Mutating a minibinder against a PD-(D/E)XK nuclease

The target is a PD-(D/E)XK nuclease superfamily protein from Bacillota.

Target sequence: MNAPVEFPHSFSAALSHNKTWIGDKLMEYTRRQIREKCSCDFKSVKTFYQADVVNYLGNSSDTGESYNEIVAEFVLENLDTFLHSIPQITREASYRNSSHDGEYSASSNRVEEITAIRLFNHCKDGTEYDFIGRIIDYQTPLKSKRSDTAGKIDLLAYDGDTLRLLELKKPDSMETMLRCVLEAYTYLKTVDTAKLLCDYELPASSSILACPLVFKGGNQWAEMQKDRTQLKKLMAALGSKPYYITERGNSLYIEEK

Starting minibinder: SEREALLEDLIATLEIFGELQGRPPPNVRSFDEEEIDEALSLFAAIVEPEEDISEEELQEKLEDVREVLDSDDYTYMRMFFHFLRKAKRILRK

In silico complex, binder last:
Amino acid sequence: MNAPVEFPHSFSAALSHNKTWIGDKLMEYTRRQIREKCSCDFKSVKTFYQADVVNYLGNSSDTGESYNEIVAEFVLENLDTFLHSIPQITREASYRNSSHDGEYSASSNRVEEITAIRLFNHCKDGTEYDFIGRIIDYQTPLKSKRSDTAGKIDLLAYDGDTLRLLELKKPDSMETMLRCVLEAYTYLKTVDTAKLLCDYELPASSSILACPLVFKGGNQWAEMQKDRTQLKKLMAALGSKPYYITERGNSLYIEEK
Amino acid sequence: SEREALLEDLIATLEIFGELQGRPPPNVRSFDEEEIDEALSLFAAIVEPEEDISEEELQEKLEDVREVLDSDDYTYMRMFFHFLRKAKRILRK
Repeated sequence: MNAPVEFPHSFSAALSHNKTWIGDKLMEYTRRQIREKCSCDFKSVKTFYQADVVNYLGNSSDTGESYNEIVAEFVLENLDTFLHSIPQITREASYRNSSHDGEYSASSNRVEEITAIRLFNHCKDGTEYDFIGRIIDYQTPLKSKRSDTAGKIDLLAYDGDTLRLLELKKPDSMETMLRCVLEAYTYLKTVDTAKLLCDYELPASSSILACPLVFKGGNQWAEMQKDRTQLKKLMAALGSKPYYITERGNSLYIEEK
Repeated sequence: SEREALLEDLIATLEIFGELQGRPPPNVRSFDEEEIDEALSLFAAIVEPEEDISEEELQEKLEDVREVLDSDDYTYMRMFFHFLRKAKRILRK
């Protein structure tokens, strides 16, 4: 595309001049419209967590309900489909990546990845975090082949009984808590859990849960302080419990509240 | 340069979207060159004064952007580009 040669010099100015009425017209959806968008996007359950309606913190224009509450309600109404429509990908290579040595690029703006590596490095000597146990790996790939469209599990934490697949968000992440919950669970359904446990030399009888790991005082934590009845019901149905990071000096801590 | 002017227009437009949404956008100047190139390519295609981008071309270019941006930034930018297409159609009149 060679568009830079004839770009519009005044588009931002035109938009700025018309900002208020354009915002009013284009940024508000009714409860019905939100549910229609859910129905459309839910046709691909494995990517539903990426849908715009999952990731928007606004309220419906007619009922005043949070988008995320309406979407959580929709997922609960279609829970069986959500639980059973995400195909597993069994990775041919080991899930355990031998190159994960705790090093990271100082030039990266990947704060979430750096945070994950910091948590992993804390646990290298067998040290455990409260509630979640030992961080045993980070950035666990889900793809079997390069053509697969699957993400990576941010962190694996084992407490001696339960392996938690943790979806990590940076302190100032603009992502919704609903996104975190749905993304983590999607990864749980995508991974071959028996192979995962085997590759990390964990007991085959271990329980496996997918949970958010977010910063206390961040946007996701703030959502949980609001009236989020449907989101909380969905989290309970998925076995998803939030874990919160606090930072004091150079150290990270894990809390449940 | 023409590229820098387009980038400035992208950034200014993105700031307006951020004000409307009530959330700050990603810092596009901190993107690497490939990320900026793909974002600029889609921005230019959408704001083209003589034509509206087709749904097919939009989805193809969104996939190109998705392949280079991290998930958090892509989520925001996807909403921005959908907004931009609709805003451009209204303003074209």

However plausible they seem, the structures and binding effects described here are computed predictions, not measurements.

What does L20W, in the binder's first helix, do to the starting design? It is expected to hurt. L20 rests against target K19 and G23, whereas the tryptophan variant cannot be placed reliably. Glycine lets a neighboring helix come close, so there may be room here for leucine but not for a double ring. The starting sequence remains the working design.

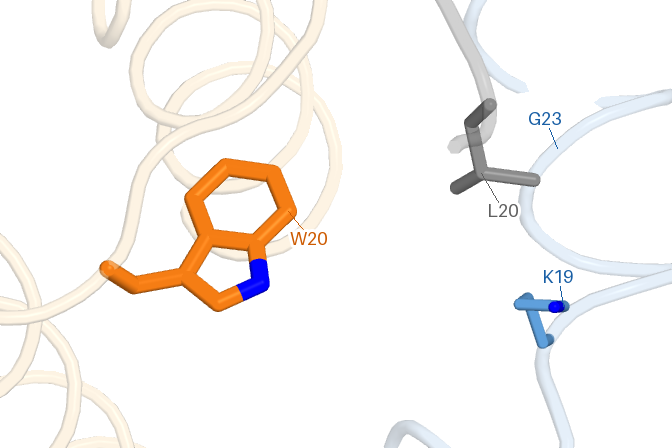
L20W overlaid on the earlier pose, with the old side chain in gray, the new one in orange and target K19 and G23 in blue. Throughout, dashed lines are the polar contacts of just the one model drawn; the text follows the consensus of the predictions, so the two can differ.

How does R23K, in the loop after that helix, fare? This mutation is also expected to hurt, and is dropped. Binder R23 lies against target L57 and M174 and hydrogen bonds to the M174 backbone; with lysine, the binding mode is uncertain. Since both residues are positive, arginine's flat, hydrogen-bonding tip probably offers something beyond charge.

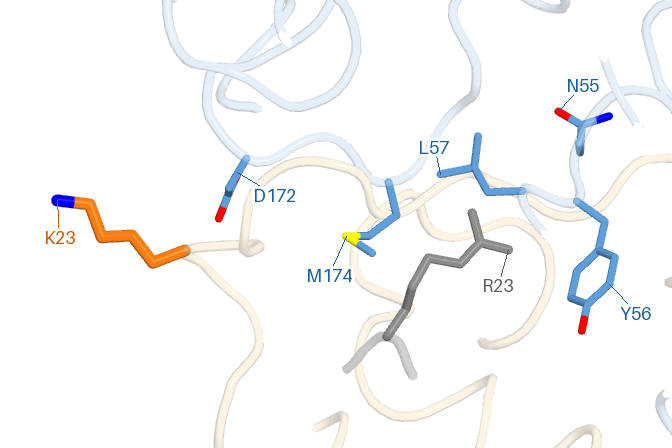
R23K overlaid on the earlier pose, near target N55, Y56, L57 and M174.

What follows from I90L in the binder's fourth helix? It is expected to help. Both isomers touch target W21, K25 and L26, so the contacts alone do not explain the gain. Leucine branches farther from the backbone and generally suits a helix better, which may contribute. I90L enters the working design.

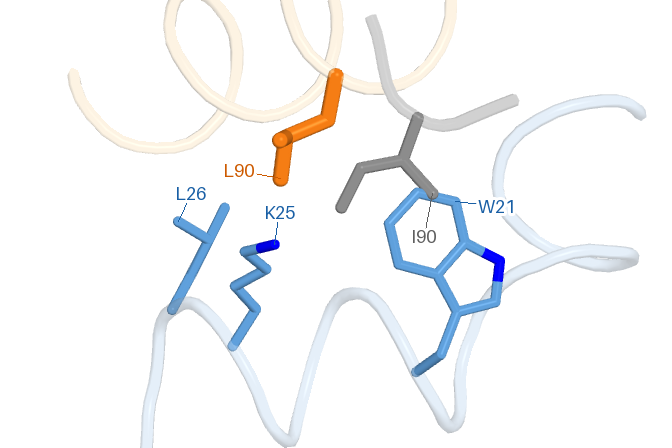
I90L beside target W21, K25 and L26.

What happens when the loop mutations R23P and D70M join F83Y in the fourth helix? Together they are expected to hurt badly. Beforehand, binder R23 meets target L57 and M174, binder D70 forms a salt bridge with target K170, and binder F83 sits among target L15, I22, L26 and M27. The variant has no dependable placement. Lost polar bonds or a hydroxyl in a nonpolar patch could each be responsible, and none of the mutations is kept.

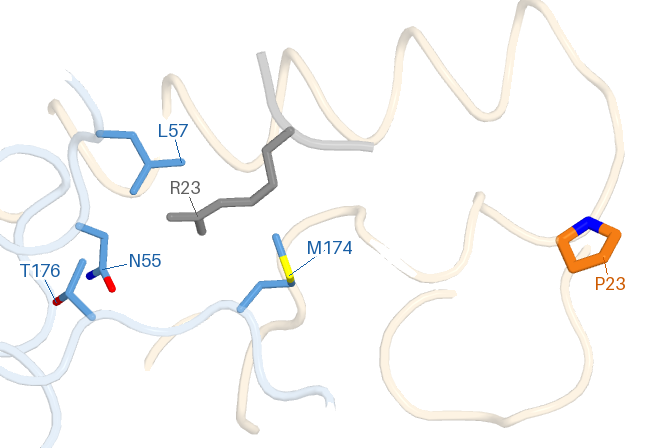
R23P overlaid on the earlier pose, near target N55, L57, M174 and T176.

And R66Y, in the binder's third helix? It is expected to make little difference. Neither side chain keeps a lasting contact with the target, which probably explains the indifference. Elsewhere, binder D72 gains a contact with target E175, while binder M79 loses one with target D52. The working design retains R66.

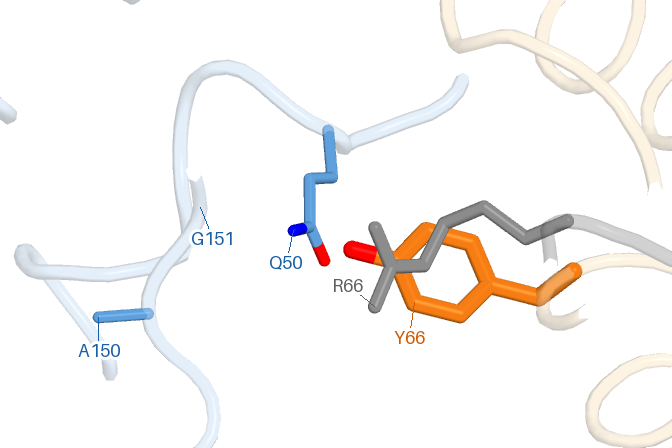
R66Y with target Q50, A150 and G151.

How do D9E in the first helix and H82K and K86E in the fourth work out? This round is expected to help greatly. Binder H82 only grazes target D52, but K82 forms a salt bridge with it. Binder E9 keeps the hydrogen bonds to target S12 and its backbone while giving up aspartate's contacts with S10 and F11. Binder E86 leans on target L26 just as lysine does. In addition, binder T13 now reaches target S12 and L15, and binder L20 reaches target M27. The new charge pair is an appealing explanation, but no mutation is tested alone. All three are carried forward.

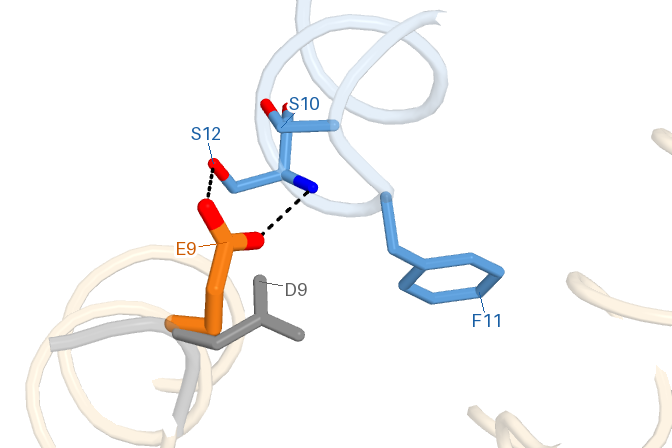
D9E beside target S10, F11 and S12.

What comes of F83Y, L90R and L91D, all in the fourth helix? They are expected to hurt severely. In the working design, these positions cover a largely nonpolar target surface that includes F11, L15, W21, I22 and L26. The variant binds in a different modelled orientation: Y83 trades target L15 and I22 for Y29 and Y56, R90 moves to target Y29 and the E28 backbone, and D91 has no stable partner. Charged groups probably suit the original patch poorly, although their share of the damage is unknown. The set is discarded.

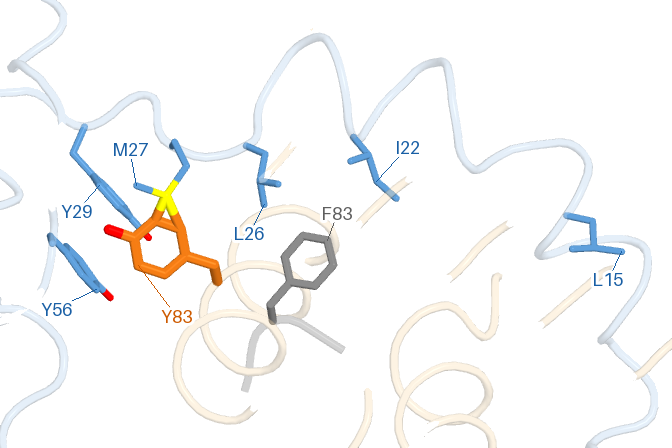
F83Y with target L15, I22, L26, M27, Y29 and Y56.

What about E86Y alone, in the same helix? It is expected to hurt a great deal. Binder E86 rests on target L26, while tyrosine merely brushes K25. Binder L90 picks up target I22, but F17, L20 and Q21 in the binder's first helix all lose target M27. The bulky ring may shift how the two helices sit on the target. E86 stays.

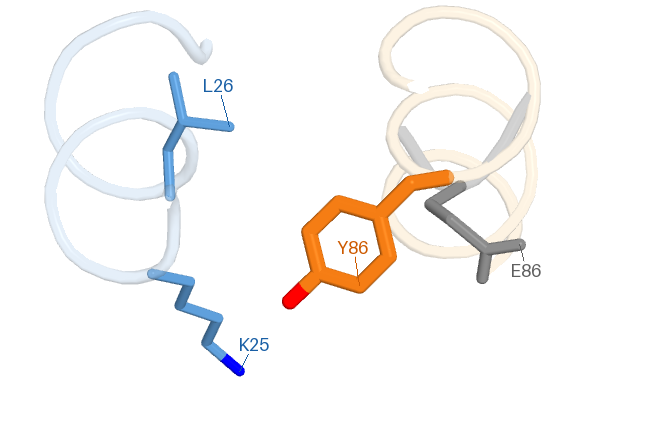
E86Y beside target K25 and L26.

Where does E9R in the first helix lead, combined with F83K and L91V in the fourth? The combination is expected to hurt heavily and is set aside. Binder E9 hydrogen bonds to target S12, and binder F83 and L91 share target L15 and I22; no trustworthy arrangement emerges after the changes. Arginine cannot accept hydrogen bonds as glutamate does, lysine brings charge to a greasy surface, and valine has less reach than leucine. Any of these could matter.

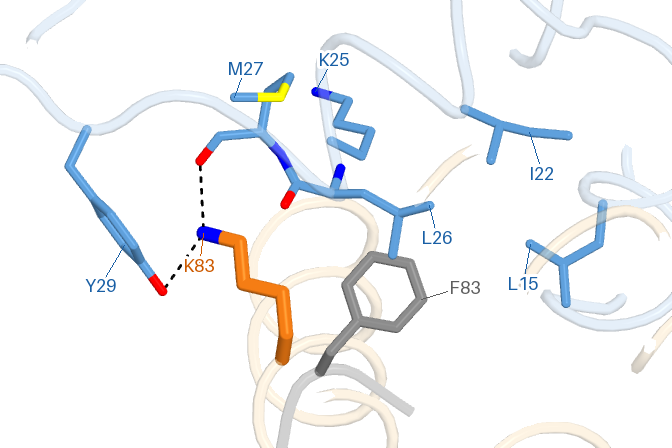
F83K with target L15, I22, K25, L26, M27 and Y29.

How does the working design respond to L20G in the first helix with D72I and Y76F in the fourth? These are expected to hurt sharply, and are not adopted. Binder L20 covers target K19, G23 and M27, binder D72 hydrogen bonds to target S173 and the backbone of M174 and E175, and binder Y76 touches target M174. The variant's own contacts are unresolved. Glycine has no side chain to pack and isoleucine has no polar tip, so two separate parts of the interface may suffer.

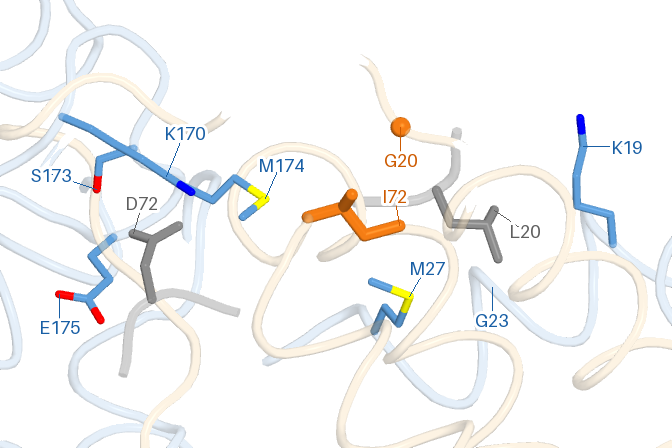
D72I and L20G overlaid on the earlier pose, with target K19, G23, M27, S173, M174 and E175.

What is the effect of S41D and E48L in the second helix, plus L84A in the fourth? The round is expected to help. Binder positions 41 and 48 have no persistent target contact before or after. Binder L84 lies against target F11, which alanine scarcely reaches, and binder T13 loses target S12 and L15. These contacts do not account for the improvement. All three mutations join the working design.

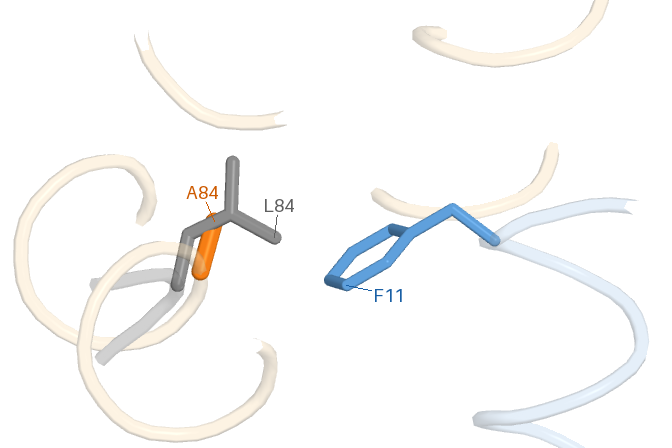
L84A beside target F11.

What do S71E, M79E and L90E do along the fourth helix? They are expected to hurt substantially. Binder S71 hydrogen bonds to target R179; glutamate makes that a salt bridge but also approaches the target's acidic E167, E175 and E183. Binder M79 contacts target D52, N55 and Y56, whereas E79 loses N55 and puts negative charge beside D52. Binder E90 pairs with target K25 but loses leucine's contact with L26. Repulsion and poorer nonpolar packing plausibly outweigh the new salt bridges, and the working design is unchanged.

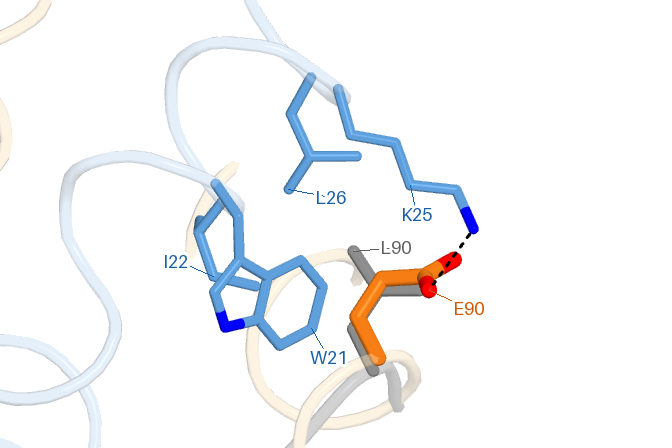
L90E with target W21, I22, K25 and L26.

How does R23Y in the loop fare alongside D72L and Y76S in the fourth helix? The trio is expected to hurt greatly and is left behind. Binder R23 now touches target L57, M174 and N219, bonds to the M174 backbone and forms a salt bridge with E223; tyrosine retains only packing against M174. Binder L72 loses aspartate's hydrogen bonds to the target's S173 to E175 loop, although binder S76 still touches M174. The bond from binder S71 to target R179 also disappears. The loss of this polar network is a likely cause.

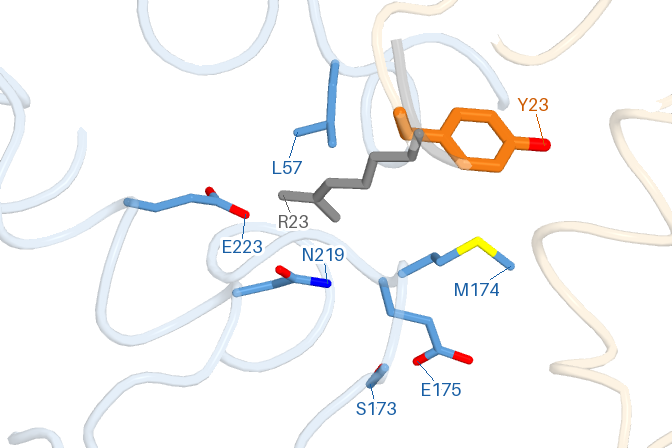
R23Y with target L57, S173, M174, E175, N219 and E223.

What results from E35K and F43D in the second helix, with S71A in the fourth? They are expected to hurt badly and are not kept. Binder E35 has no regular target partner, F43 just skims target F11, and binder S71 hydrogen bonds to target R179. The variant finds no convincing position. Alanine cannot make serine's bond, and replacing an aromatic ring with aspartate might unsettle the binder's own fold, but the effects cannot be separated.

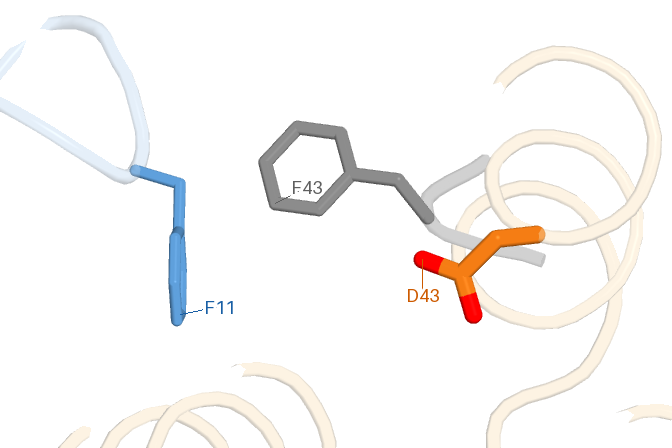
F43D overlaid on the earlier pose, near target F11.

The best design overall carries D9E, S41D, E48L, H82K, L84A, K86E and I90L. Together these are expected to help greatly relative to the start, and the interface is predicted with confidence.

Final sequence: SEREALLEELIATLEIFGELQGRPPPNVRSFDEEEIDEALDLFAAIVLPEEDISEEELQEKLEDVREVLDSDDYTYMRMFFKFAREAKRLLRK

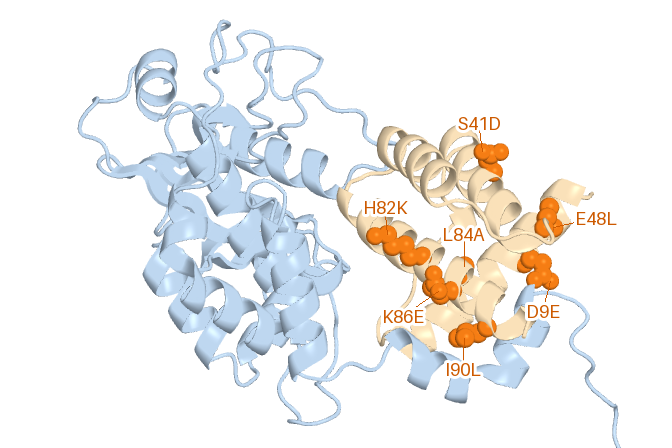
The whole final complex, with the target in pale blue, the binder in pale orange and side chains that differ from the start as orange spheres.

The predictions favor nonpolar side chains against the target's helical surface from F11 to M27: phenylalanine at binder position 83 and leucine at 20, 90 and 91, supported by binder I16 and F17. Shape appears to matter, since single mutations favor leucine over isoleucine at 90 and over tryptophan at 20, and glutamate over tyrosine at 86.

Around that patch, they favor well-matched polar groups. Binder R23 and D72 engage the target loop around M174, binder E9 bonds to target S10 and S12, binder S71 and T75 bond to target R179, and binder R78 and K82 pair with target D52. Of these, only R23 is tested alone, so the other preferences are less certain. The predictions argue against charging the nonpolar patch, adding large rings at 20 or 86, stripping the hydrogen bonds to the target loop, or placing more acidic residues near target D52 and E175.